# Nanobody changes at the interface with a DUF433 domain-containing protein

Target, a DUF433 domain-containing protein from the FCB group: MNATCDHIQFDEQGIPFIAGTKIKVVEIIVEYLAYAWSPEEIHFQHPNLSLGQIHTALAYYWDNQEKMDAEIKNRIEKIDKLNNKHSNLKLNKKFSFEKTS

Starting nanobody, numbered sequentially rather than by an antibody scheme: QVQLQESGGGLVQPGGSLRLSCAASGRTYGSLYNSWFRQAPGKEREFVATAFRPGGRAFYADSVQGRFTVSRDNAKNTVYLQMNSLKPEDTAVYYCAISILDSDLRYTEYWGQGTQVTVSS

Predicted starting complex, target first:
């Protein structure tokens, strides 16, 4: 057991999320990987999250990188499966996904 | 609106190499990542590779790790998939996708029409 901050909790599938929110750690990490945002920039984009929550999510990623990378791959694959369900094999359709609040 | 056009597919012998290109036209700023998928006859479409920002993290399916490399050229609005040490099981239609985060913090995903890669002697 680590004696670190309690900002991270896990759902029934073991997916880490920010305590007191519905925001999964992976959602913050994808934006971080895409844009290289600082914690302050992440806070600006997500004003409902404290800097403590944000730093903990980033630290969690680096301490659990293999597991988190697998989750990111799974998320990307889920988007593909949603596209298959909403369209046939014509792949030039624009898709909009539901909000993941 | 973004349109994607894949190219570079073709027939190649086992052990050979191909470089696929995915050219984007239209608005591409706000891109989260670019992905490649493939679909072989009679099989479900499967993940191949994803590139985040240039010089950043890239992810690969286990079956292509070490053989394929994804990269981006922002000046040309083009994503590449370098495929080395090709095997017959790599035969598939390869699709490029781009995920863009819009101003409402929602994903919009755009797909190309696909390019055929055939690995056969």
């Amino acid at each position: 057991m680590n004696a670190t901050c309690d900002h991270i909790q896990f759902d029934e599938q073991g997916i880490p999320f920010i305590a007191g929110t519905k925001i999964k750690v992976v959602e913050i990490i994808v934006e971080y990987l895409a844009y290289a945002w600082s914690p302050e920039e992440i806070h600006f984009q997500h004003p409902n999250l404290s800097l403590g929550q944000i730093h903990t999510a980033l630290a969690y990623y680096w301490d659990n990188q293999e597991k988190m990378d697998a989750e990111i791959k799974n998320r990307i694959e889920k988007i593909d499966k949603l596209n298959n369900k909403h369209s046939n094999l014509k792949l030039n359709k624009k898709f909009s996904f539901e909000k993941t609040s | 609106q973004v349109q994607l056009q894949e190219s570079g597919g073709g027939l190649v012998q086992p052990g050979g190499s191909l470089r696929l290109s995915c050219a984007a036209s239209g608005r591409t700023y706000g891109s989260l990542y670019n992905s490649w998928f493939r679909q072989a006859p009679g099989k479900e479409r499967e993940f191949v590779a994803t590139a985040f920002r240039p010089g950043g993290r890239a992810f690969y399916a286990d079956s292509v790790q070490g053989r394929f490399t994804v990269s981006r050229d922002n000046a040309k609005n083009t994503v590449y998939l370098q495929m080395n040490s090709l095997k017959p099981e790599d035969t598939a239609v390869y699709y490029c996708a781009i995920s863009i985060l819009d101003s409402d913090l929602r994903y919009t995903e755009y797909w190309g029409q696909g390019t055929q890669v055939t690995v056969s002697s």

All structures and binding effects here are computed, not measured, and may be mistaken.

## CDR loops around the target's V30 to A36

What does G30N+P54S do to the starting nanobody?

Result: Predicted affinity increases greatly, and this candidate becomes the running best. In CDR1, N30 keeps glycine's backbone hydrogen bond to target Y35. In CDR2, P54 has no lasting contact, whereas S54 hydrogen bonds to the backbone of target L33 and pairs backbone to backbone with A34. Serine has a hydroxyl and a backbone NH, both missing in proline, so it is the likelier cause, though neither change is tested alone.

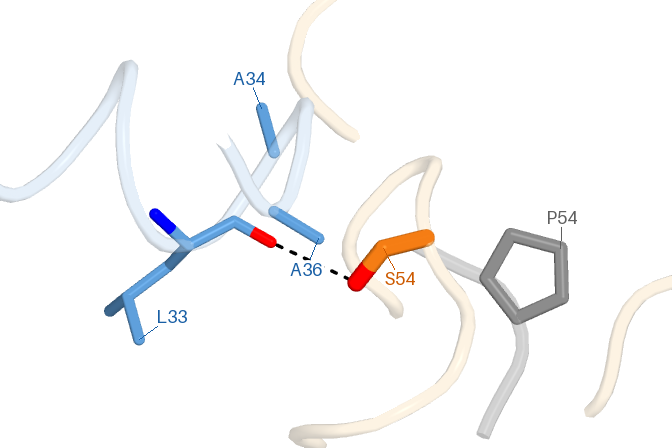
P54S near target L33, A34 and A36, with the old side chain gray, the new one orange and target residues blue. Dashes in these pictures mark polar contacts in a single prediction; the description keeps to bonds found in a majority of the models.

How does L32Y+S54T compare with the running best?

Result: It ranks far lower, with no reliable binding pose, and is dropped. Binder L32 normally nestles among target V30, E31, A34 and Y35, where tyrosine may be too bulky. Threonine adds a methyl group beside the hydrogen bonds made by S54. Either change could be responsible.

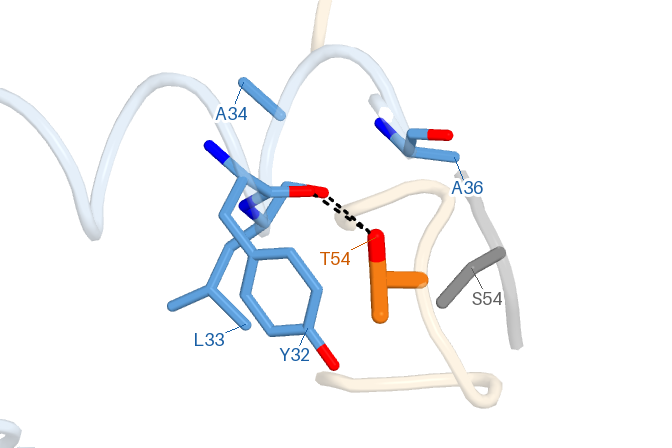
S54T near target Y32, L33, A34 and A36.

What happens with S31M+Y107F?

Result: The ranking is about the same, so the running best stays. Binder S31 has a backbone hydrogen bond to target Y35, which M31 only grazes. In CDR3, Y107 brushes target E27 and V30, while the more hydrophobic F107 settles against V30 and F97. Some packing with target I76 and I79 is lost elsewhere, so gains and losses may cancel.

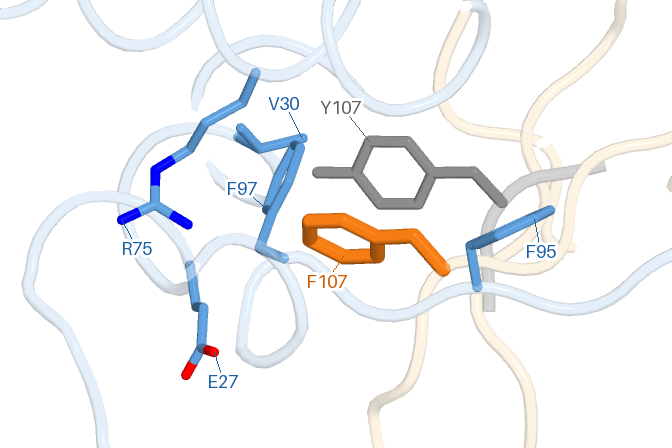
Y107F near target E27, V30 and F97.

How does N30D+S54K fare?

Result: The pair is predicted to destabilize the complex greatly and is discarded. D30 retains the backbone bond to target Y35, but brings a negative charge. K54 lies along target Y32, L33 and A36, and its backbone bonds to L33 rather than A34. The pose moves, and framework contacts with target E77 and I79 disappear. Lysine may be too long to sit as serine does, though the aspartate could also contribute.

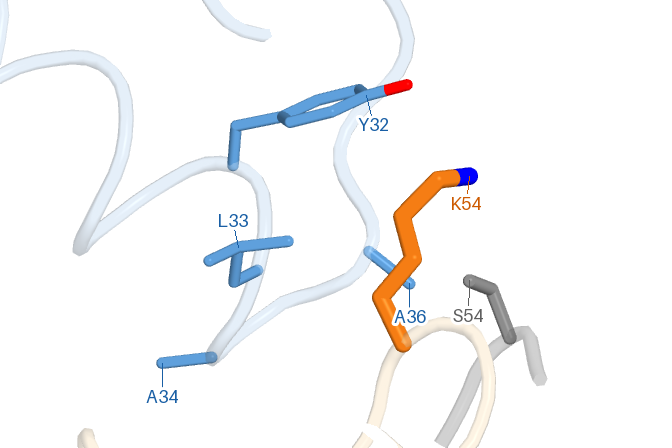
S54K near target Y32, L33, A34 and A36.

## Contacts with the target's V30, D69 and I76

What is the effect of Y33D+R57E?

Result: This candidate underperforms badly in silico, yields no trustworthy pose and is set aside. Binder Y33 covers target V30 and I76, a hydrophobic patch poorly suited to aspartate. Binder R57 hydrogen bonds to target Y61 and forms a salt bridge with D69, which glutamate would be expected to repel. Both are plausible causes.

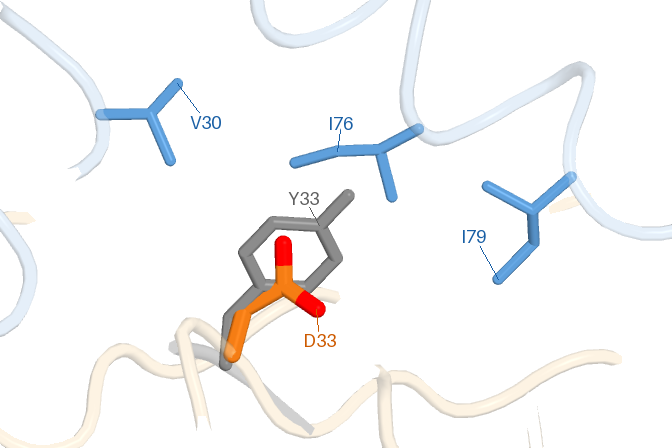
Y33D, laid onto the earlier design's pose, near target V30, I76 and I79.

Where does Y33F+E109T rank?

Result: It ranks higher and becomes the running best. F33 keeps tyrosine's contacts with target V30 and I76, suggesting that the hydroxyl is dispensable. In CDR3, E109 rests against target I79, while T109 only skims I79 and N83. The pose adjusts, and binder L105 gains contact with target I23 and H46. The benefit could come from this new packing or from fewer polar groups beside hydrophobic residues, and neither change can be credited alone.

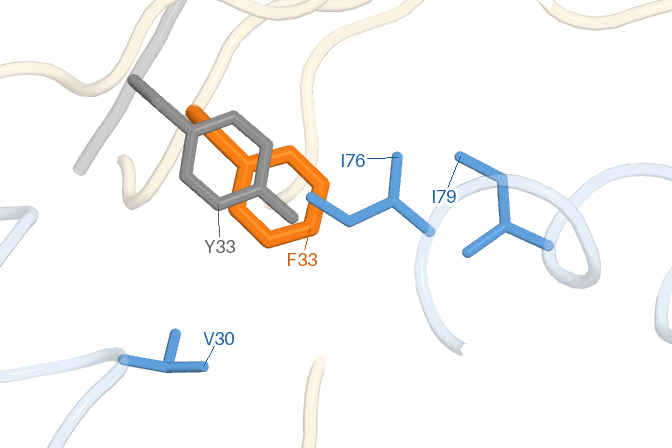
Y33F near target V30, I76 and I79.

What does R57K do on its own?

Result: It is predicted to stabilize the complex and is carried forward into the running best. Lysine gives up arginine's hydrogen bond to target Y61, but keeps the salt bridge with D69 and lies snugly against that residue as the pose shifts. This suggests that the charge pairing matters more than the bond to Y61, and that the slimmer side chain fits better.

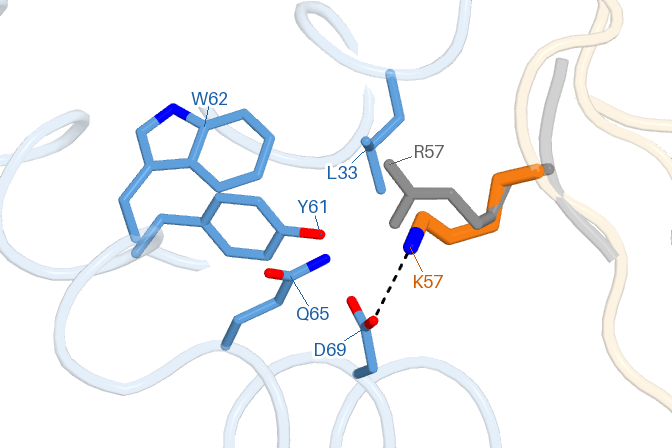
R57K near target Y61, Q65 and D69.

## CDR3 and the neighboring loops

How does D102E compare?

Result: Predicted affinity is essentially unchanged, and the change is not kept. Neither acidic side chain holds a steady contact with the target from this CDR3 position, so an extra methylene probably has little to act on. The pose moves and binder L101 reaches target Y35, without evident benefit.

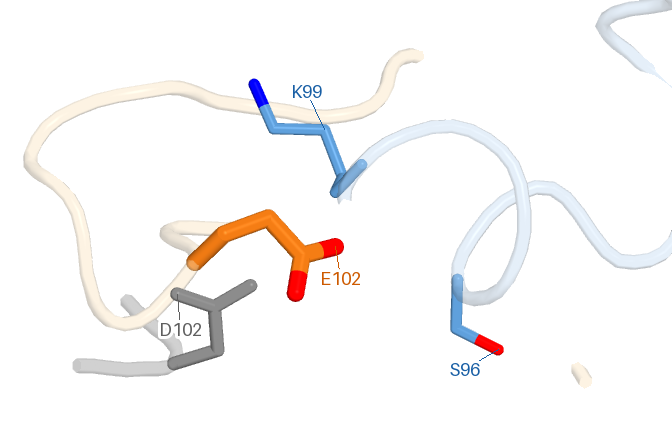
D102E near target S96 and K99.

What follows from F33Y+R53Q?

Result: The candidate ranks lower and is dropped. Y33 touches target I76 but loses phenylalanine's contact with V30. In CDR2, R53 lies across target A34 and Y35, while the shorter Q53 reaches only A34. In the altered pose, binder S31 loses its bond to Y35, and L105 leaves target I23 and H46. Thinner packing probably explains the decline, though the two changes cannot be separated.

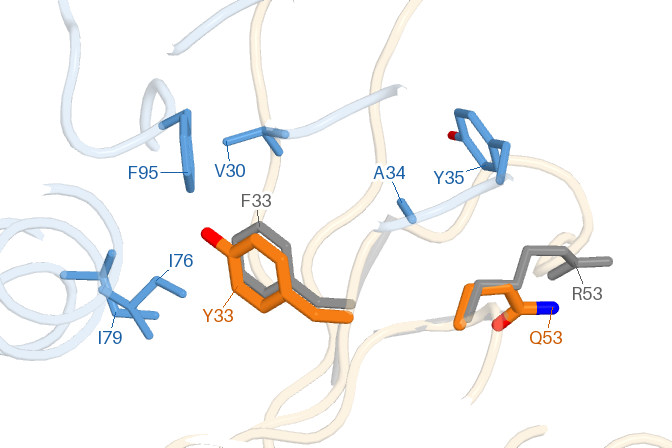
F33Y+R53Q near target V30, A34, Y35 and I76.

What does N34M+L101K bring?

Result: It performs about equally in silico, leaving the running best in place. Binder position 34, in CDR1, makes no lasting target contact as either asparagine or methionine. K101 preserves leucine's packing against target E31 and adds a salt bridge to it, yet the pair shows no net gain.

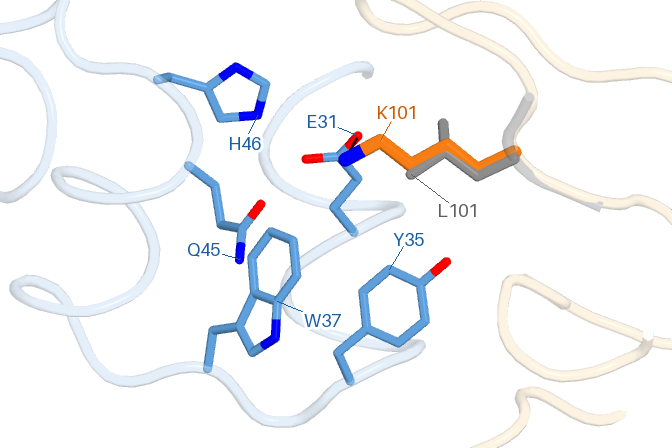
L101K near target E31, Y35 and H46.

What about L101K alone?

Result: The ranking again holds level, and L101 stays. The salt bridge to target E31 forms here too, with a shift in pose, so N34M is unlikely to be masking a benefit. The attraction may only repay the cost of stripping water from the two charges.

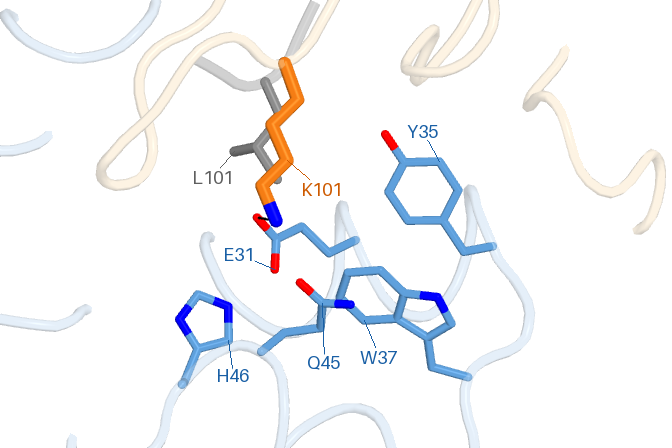
L101K near target E31, W37 and Q45.

## CDR2 against the target's helices and adjoining loop

What is the effect of F52N?

Result: Predicted affinity decreases sharply, no dependable pose emerges, and F52 is retained. Its ring spans target L33, A34 and I76, joining two stretches of the target in one hydrophobic contact. A small, polar asparagine presumably cannot fill that space. As a lone change, it gives direct evidence that the model depends on this position.

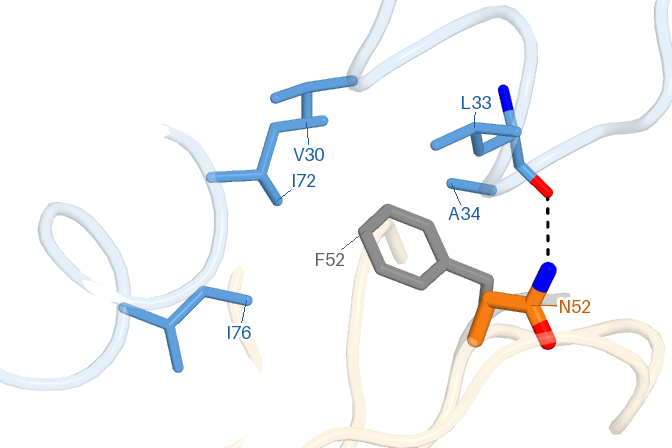
F52N near target L33, A34, I72 and I76.

How does F59V+D102Y fare?

Result: It ranks far lower and is discarded. Binder F59 lies along a target helix, touching D69, I72, K73 and I76, whereas V59 reaches only K73. Y102 brushes target V30 and Y35, where aspartate has no steady contact, and the pose changes. Losing the broad ring at 59 is the likelier cause, although the tyrosine may share the blame.

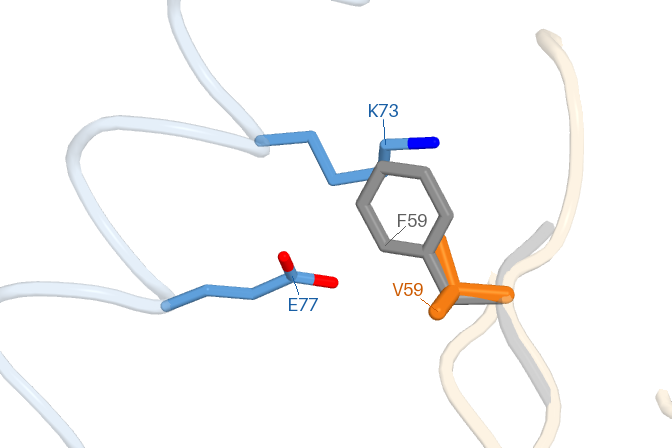
F59V near target K73 and E77.

What happens with S54T+L101F?

Result: The pair is predicted to destabilize the complex and is not adopted. T54 keeps serine's hydrogen bonds, adds another to the backbone of target A34, and presses against A34 and Y35. F101, however, scarcely reaches target E31, which leucine contacts well, and binder L105 loses target H46 as the pose moves. The contacts at 54 do not explain the decline, so the CDR3 losses may outweigh them.

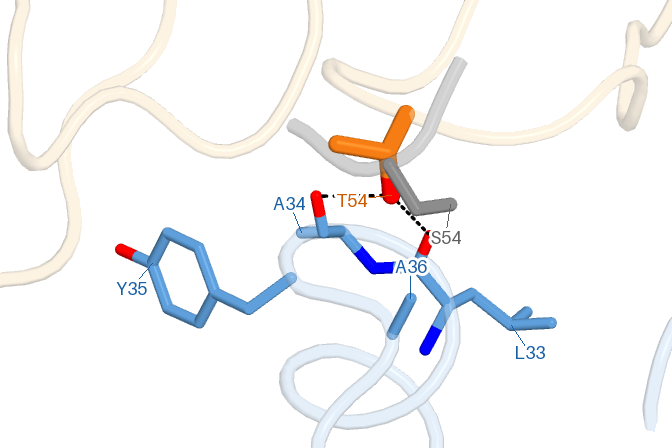
S54T near target L33, A34, Y35 and A36.

How does S31K+S54R compare?

Result: It underperforms by a wide margin in silico and is dropped. K31 trades serine's backbone bond to target Y35 for packing against Y35 and W37. R54 hydrogen bonds to the backbone of target Y32 and W37 and, like K54, moves its own backbone pairing from A34 to L33. In the shifted pose, binder N30 loses its bond to Y35, and L32 leaves target V30 and E31. The new contacts appear to come at the expense of CDR1's fit.

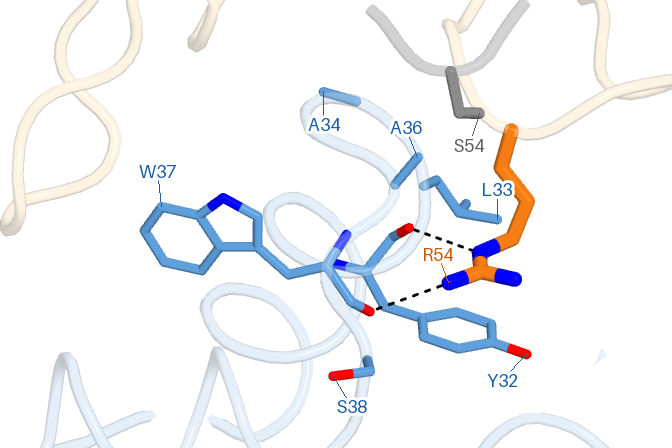
S54R near target Y32, L33, A36 and W37.

Where does R53F+S54Y rank?

Result: It ranks lower, so the running best stands. F53 only skims target A34, where arginine lies across A34 and Y35. Y54 contacts both and keeps the backbone pairing with A34, but lacks serine's bond to L33. As the pose moves, binder G55 bonds to L33 instead, while binder S31 loses its bond to target Y35 and F33 leaves target V30. Two adjacent rings may be disturbing the fit of CDR1.

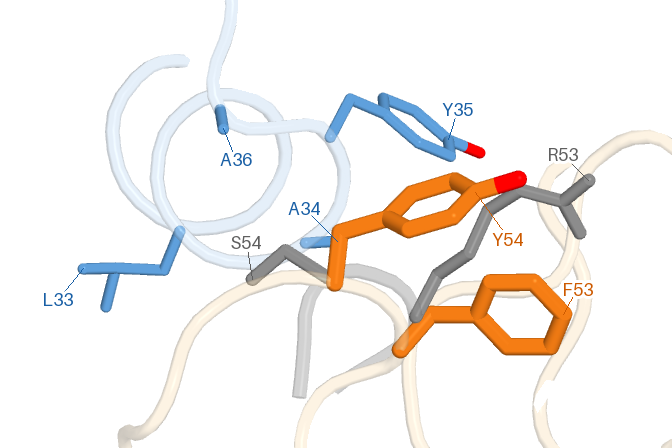
R53F+S54Y near target L33, A34, Y35 and A36.

## The interface as a whole

The best design overall carries G30N+Y33F+P54S+R57K+E109T. It ranks far higher than the starting nanobody, and its interface is predicted with confidence.

Final sequence: QVQLQESGGGLVQPGGSLRLSCAASGRTYNSLFNSWFRQAPGKEREFVATAFRSGGKAFYADSVQGRFTVSRDNAKNTVYLQMNSLKPEDTAVYYCAISILDSDLRYTTYWGQGTQVTVSS

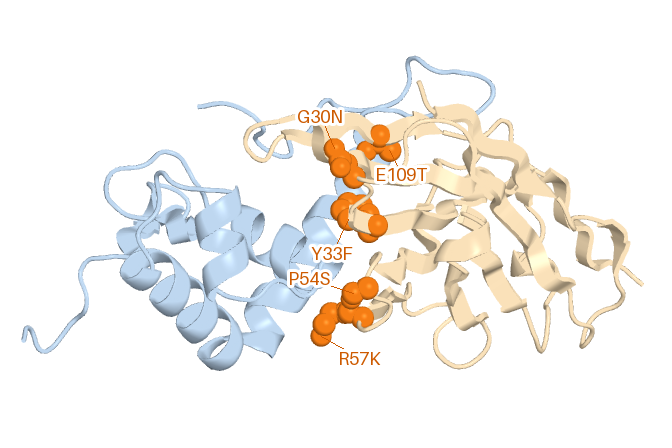
The final complex, with the target pale blue, the binder pale orange and side chains that differ from the start as orange spheres.

The predictions favor broad hydrophobic cover of target V30, L33, A34, I72 and I76, supplied by binder L32, F33, F52 and F59, with the clearest evidence for F52. They favor lysine at binder position 57, opposite target D69. Small serine at 54 suits the backbone of target L33 and A34, while binder N30 and S31 hold Y35 through backbone bonds. Framework contacts, including salt bridges from binder R45 to target D80 and binder D62 to target K73, complete the modelled interface but are untested.

The predictions argue against shrinking the rings at binder positions 52 and 59, placing acids at 33 and 57, or putting long or bulky side chains at 32 and 54, although all but F52N are seen only in paired changes. Extra contacts alone are not enough: a salt bridge from binder position 101 brings no predicted gain, and candidates that loosen CDR1's hold on both V30 and Y35 of the target rank lower.